# Nanobody swaps against a Desulfonema magnum MutS_I domain protein

An arginine near the end of a helix stood out at this site on the MutS_I domain-containing protein of Desulfonema magnum, cradled by aromatic side chains of the starting nanobody (VHH). Nothing here was measured: the structures were computed, and every effect on binding was judged from a predicted interface.

Target sequence: MLLTVPPFPVKLVTRYNELKQEAPDCVLLMQVGAFMQVMNDDARAVSEITGLKLQMFGDADDPVVLGGFPKSGMDKYVGRLVRAGRSVAIAPPG

Starting nanobody: QVQLQESGGGLVQAGGSLRLTCALSERTDSLYSMGWFRQPPGKEREFVASLRWSDGSTHYTDSVKGRFTISRDNAENTLYLQMNSLKTEDTAVYYCAAYKRTLGTHGILRPYWGQGTQVTVSS

Folding the sequences together gives this model.
């Protein structure tokens, strides 16, 4: 039962993937409203480095892995990623 | 392109001190942070210490707290690492790293690395 994940907007995933193509070696933080979002491999990397909790969406066989944190926490999360030696790309809203 | 030059490495006996210096090739107000990483023999590069440029806040890996001090000279974009009470396990190649914002406060933060300086602590 708990392996079922809620649907996730395709537009957000598509936008994330488009931006990721411009900086494929970076952890991409995409702003959505008051939150910064990370997806898939970037989400896993941020969770490993920072302890950020993740959610899964979409098909249980091929889910979108999502993490998010308030924009006000940007300095904390970016600082931790930088100290882990990661490159970071920050995308503002639209 | 930002270039980094480390200096101050060498051979020192346990309990001794060294001061590492890292100079950037250019003055810039776009620095996010600078820091030191080290690669011990046969191990992966690991974080040592960092300094955030906007407010001067510092972070240290646990094994160096109380012994190492990171500091800066704002006027010359120079970073220092004072290493006191050195131990044999501090033996490593020490790398300076700089994170520069390429597109203001929103954009890409990539590390620029120095070539490294060897620190060898003998018992």

Numbering runs sequentially along each chain, without an antibody scheme. Nanobody F37, F47 and H59 surrounded that arginine, target R83, while CDR3 paired with the target strand at V88 and I90. Each mutant was made from, and compared with, the best design so far, called the incumbent. Residues below belong to the nanobody unless marked as the target's.

## Y32R and R110S

The Y32R, R110S mutant was predicted to bind far worse than the start. Y32 in CDR1 had rested against target V78 and V82, and R110 in CDR3 had formed a salt bridge with target D25. No reliable pose emerged, so the cost of each swap was unclear.

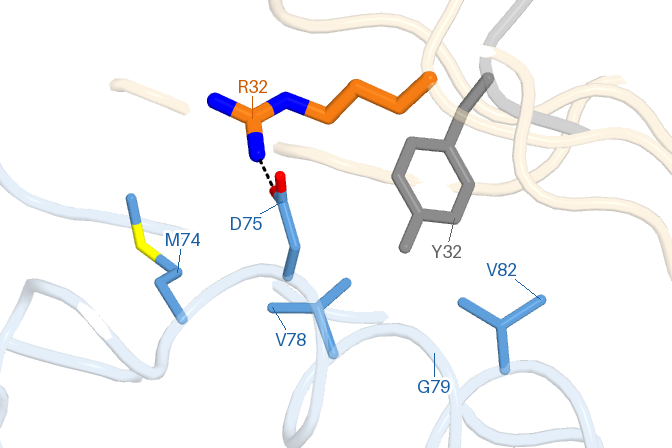
Y32R is shown near target V78 and V82, with the old side chain gray, the new one orange and target residues blue. Dashes in these pictures mark polar contacts in a single prediction; the description keeps to bonds found in a majority of the models.

## R110D

R110D lowered predicted affinity. The salt bridge with target D25 gave way to a hydrogen bond with target S87, probably a poor substitute for pairing opposite charges.

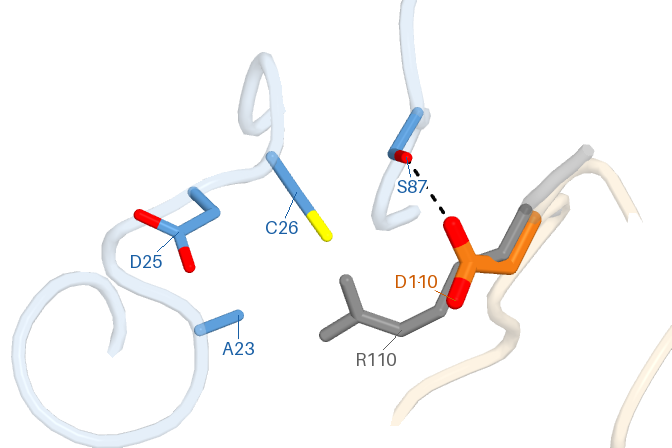
R110D is shown with target D25 and S87.

## R110S

R110S alone was predicted to impair binding. Serine also traded the salt bridge for a hydrogen bond to target S87. Because a neutral residue fell short too, losing arginine seemed a better common explanation than charge repulsion.

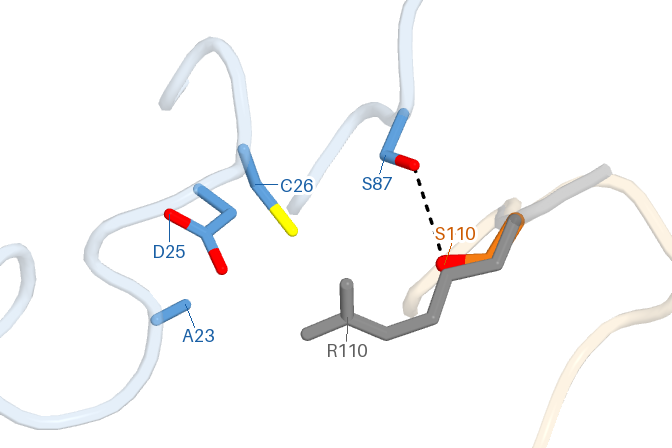
R110S appears beside target D25 and S87.

## R110H and P111K

The calculation disfavored R110H with P111K. In the incumbent, R110 paired with target D25 and P111 lay against target S87. Histidine is mostly uncharged at neutral pH and lysine lacks proline's rigidity, but the mutant's placement was too uncertain to support either explanation.

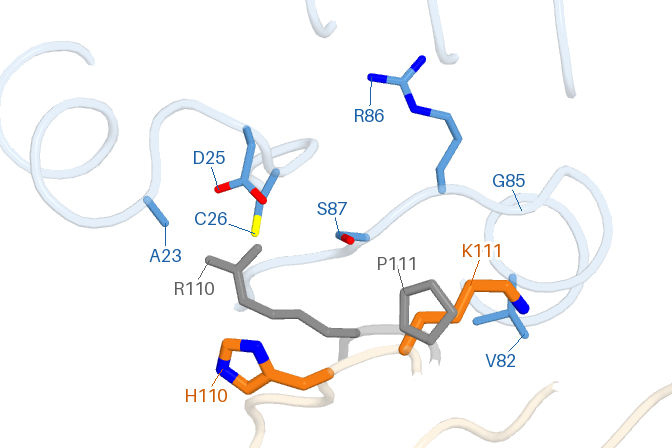
R110H and P111K are laid onto the earlier pose near target D25 and S87.

## T105I

T105I left predicted affinity about the same and was not kept. Threonine had only grazed target I90, and isoleucine only grazed target P92. This CDR3 position apparently offered little surface for a hydrophobic side chain to bury.

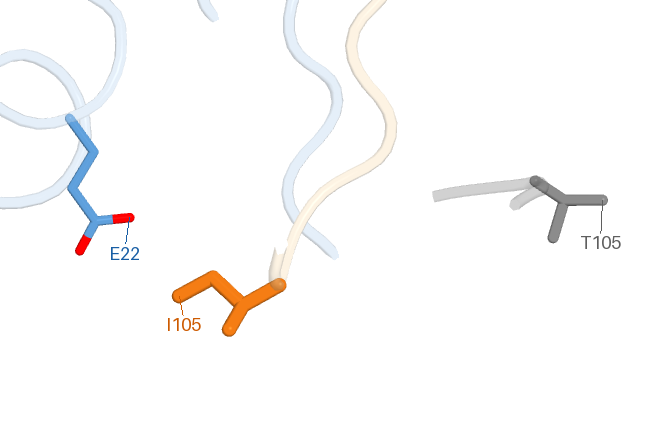
T105I is shown near target E22, with the old binder laid onto the new pose.

## Y99F and L109F

Together, Y99F and L109F were predicted to impair binding severely. Y99 in CDR3 had touched target V82 and hydrogen-bonded to the backbone of target V82 and R86, while L109 paired backbone to backbone with target V88. Removing the tyrosine hydroxyl or enlarging residue 109 could have been responsible, but the mutant had no dependable pose to examine.

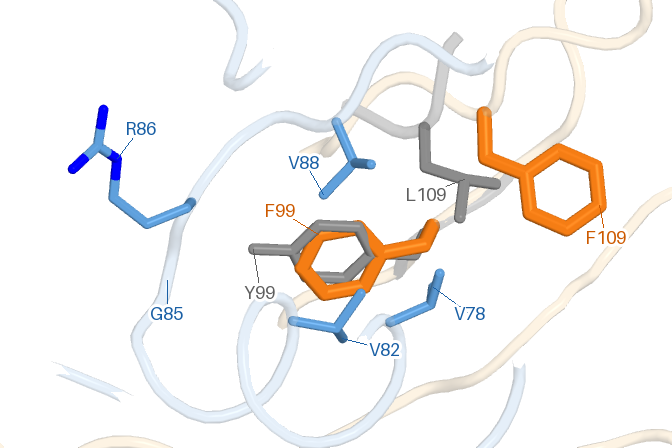
Y99F and L109F are laid onto the earlier pose beside target V82, R86 and V88.

## G107L and L109W

The mutant carrying G107L and L109W was predicted to bind worse. Both CDR3 positions kept their backbone bonds to the target strand, and W109 added packing against target I90. Elsewhere, Y32 reached target G79 and T105 hydrogen-bonded to target E22. These gains did not explain the decline.

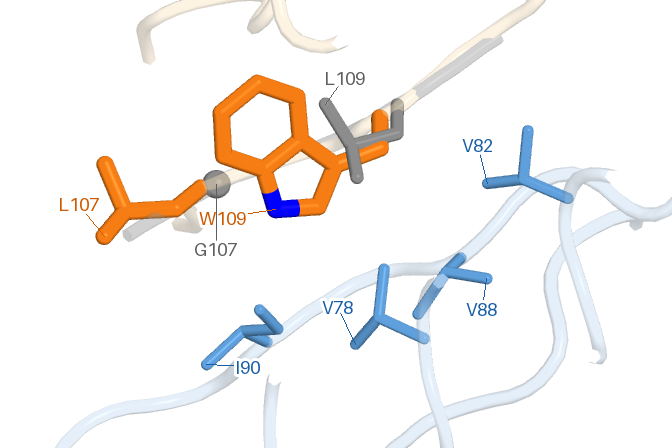
G107L and L109W appear with target V82, V88 and I90.

## I108W

Predicted affinity fell with I108W. Isoleucine had sat against target A89, whereas tryptophan also reached target A23 and C26. Framework residue F37 lost its contact with target R83, suggesting that the larger ring in CDR3 shifted how the nanobody sat.

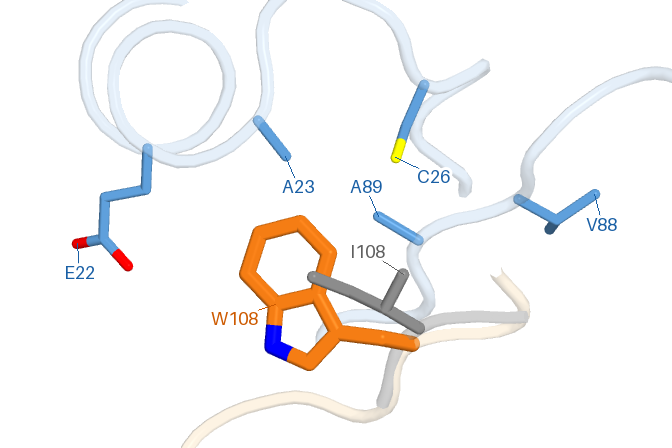
I108W is shown among target A23, C26 and A89.

## S33D and Y99H

S33D with Y99H was disfavored by the calculation. S33 in CDR1 had skimmed target V82, against which Y99 both packed and hydrogen-bonded. A charge beside that valine or a shorter ring at 99 might have fitted poorly, though the mutant could not be placed with confidence.

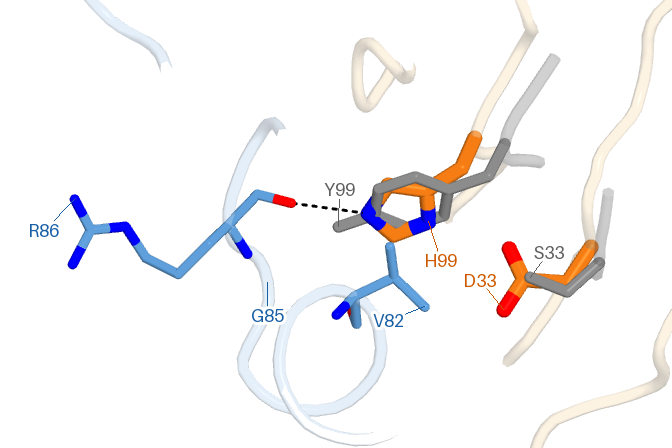
S33D and Y99H appear near target V82, G85 and R86.

## R52E and I108V

R52E and I108V together made little difference to predicted binding, and the start remained the incumbent. Residue 52 in CDR2 exchanged a faint contact with target D75 for one with target R83. V108 still packed against target A89, so a smaller branched side chain seemed adequate there.

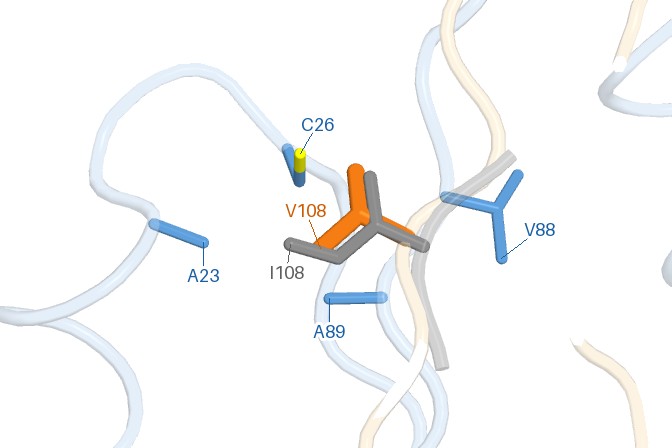
I108V is shown with target A23, C26 and A89.

## H106L

H106L was predicted to bind far better and became the incumbent. Histidine had made only glancing contact with target I90 and P92. Leucine settled against target L19, A89 and A91, a nonpolar patch where a helix meets the strand. Covering that patch with an aliphatic CDR3 side chain probably accounted for the gain.

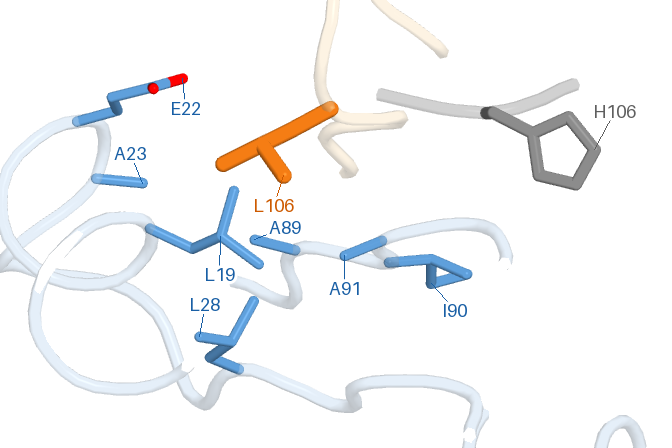
H106L is shown with target L19, A89 and A91, with the old binder laid onto the new pose.

## R52H and Y99E

Adding R52H and Y99E sharply lowered predicted affinity. In the new incumbent, R52 formed a salt bridge with target D75, but H52 had no lasting contact. E99 stayed against target V82 without tyrosine's hydrogen bonds to the backbone, and F37 lost target G85. Either swap could have contributed.

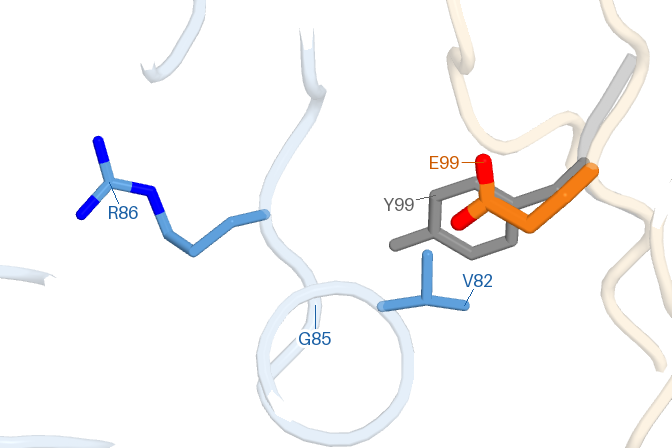
Y99E appears beside target V82, G85 and R86.

## S33A and G107I

S33A with G107I was predicted to improve binding, and both were carried forward. Residue 33 lost its slight contact with target V82, while I107 kept glycine's backbone hydrogen bond with target I90. The contacts left the gain unexplained. Isoleucine's preference for extended backbones may have steadied the strand pairing, but neither swap was tested alone.

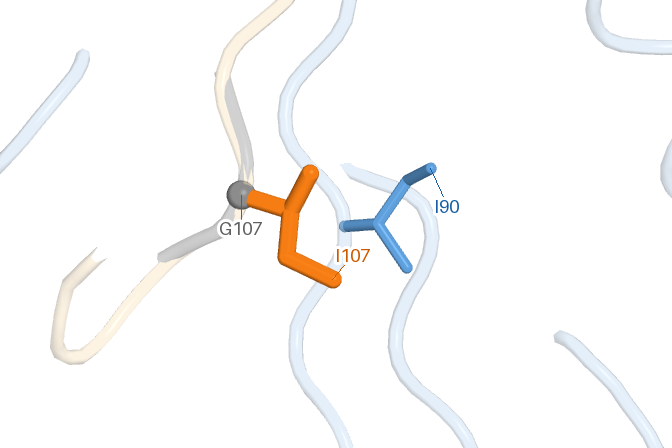
G107I is shown beside target I90.

## L109V and R110A

L109V combined with R110A was predicted to bind worse. V109 retained the backbone bond with target V88 but no longer packed against it. A110 lost the salt bridge to target D25 and merely brushed target S87, and Y99 lost its bond to the backbone of target R86. The decline was consistent with the earlier single swaps of R110.

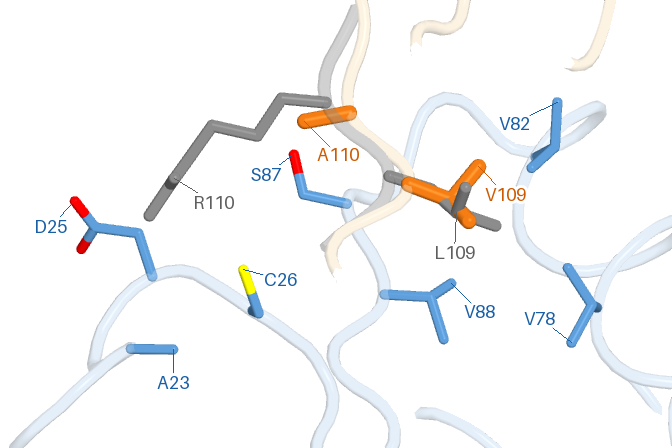
L109V and R110A appear with target D25, S87 and V88.

## S50G and L109V

With S50G and L109V, predicted affinity was essentially unchanged, and the incumbent stayed. Residue 50 in CDR2 gave up a marginal contact with target R83. The packing of residue 109 against target V88 and the bond from Y99 to target R86 disappeared again, while I107 gained packing against target I90. That these losses were tolerated here pointed to R110A as the likelier cost in the preceding mutant.

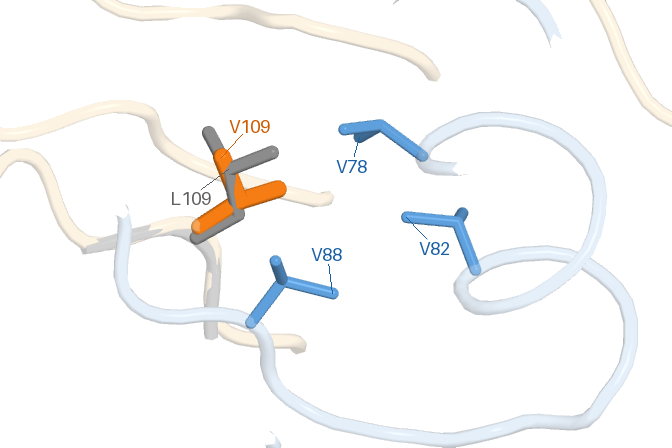
L109V is shown with target V78, V82 and V88.

## Y99W and P111I

The calculation favored Y99W with P111I, making this mutant the incumbent. W99 kept the packing against target V82 and the bond to the backbone of target R86, though not the bond to target V82. Where proline had leaned on target S87, I111 made a backbone hydrogen bond to it and packed against target G85. R52 lost its salt bridge with target D75.

Tryptophan offers a broad ring that still donates a hydrogen bond, and replacing proline frees a backbone NH. Either feature might have helped.

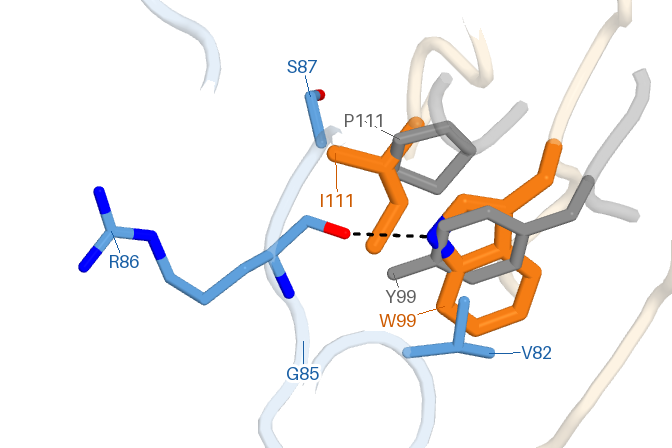
Y99W and P111I appear with target V82, G85, R86 and S87.

## W99E

W99E was predicted to bind far worse. Glutamate still touched target V82 but lost the bond to the backbone of target R86. New packing of L109 against target I90 and I111 against target V82 did not compensate. A carboxylate cannot donate to a backbone carbonyl and is costly to bury, which may also have hurt the earlier Y99E mutant.

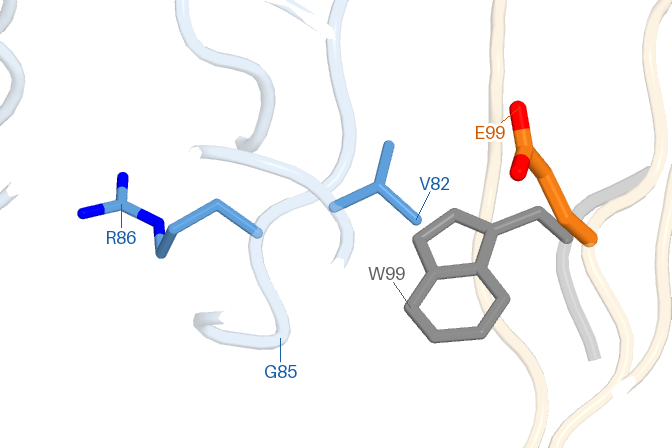
W99E is shown beside target V82, G85 and R86.

## S50T and I107L

S50T with I107L was predicted to bind about as well as the incumbent and was not adopted. T50 stayed at the fringe of target R83 and also grazed target V82. L107 preserved the backbone bond with target I90 and added packing there, suggesting that either aliphatic residue could serve.

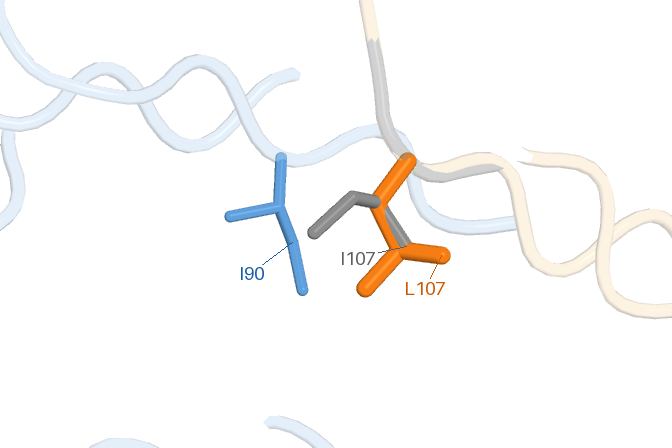
I107L appears next to target I90.

## The design with S33A, H106L, G107I, Y99W and P111I

The best design overall carried S33A, H106L, G107I, Y99W and P111I. It was predicted to bind far better than the start, with a confidently modelled interface.

Final nanobody: QVQLQESGGGLVQAGGSLRLTCALSERTDSLYAMGWFRQPPGKEREFVASLRWSDGSTHYTDSVKGRFTISRDNAENTLYLQMNSLKTEDTAVYYCAAWKRTLGTLIILRIYWGQGTQVTVSS

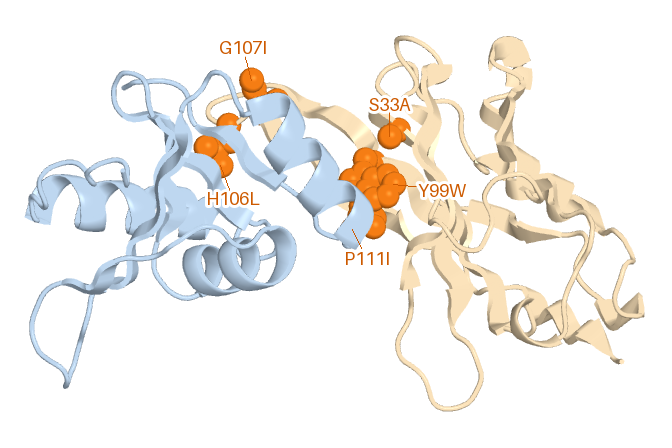
The final complex is shown with the target pale blue, the binder pale orange and side chains that differ from the start as orange spheres.

## What the predictions favored

The predictions favored a CDR3 paired with target I90 and V88 through the backbones of residues 107 and 109, with leucine at 106 covering target L19 and A91. Position 99 appeared to need a large aromatic hydrogen-bond donor, tyrosine or tryptophan, and position 110 an arginine facing target D25. Isoleucines at 107 and 111 were favored, although each arrived with another swap. Y32 against target V82, and F37, F47 and H59 around target R83, completed the interface, but the residues around that arginine were never varied.

The clearest changes to avoid, by these predictions, were glutamate at 99, loss of R110 and tryptophan at 108. Aromatics at 109 were disfavored too, though tested only in double mutants, leaving modest aliphatic side chains the safer choice at both 108 and 109.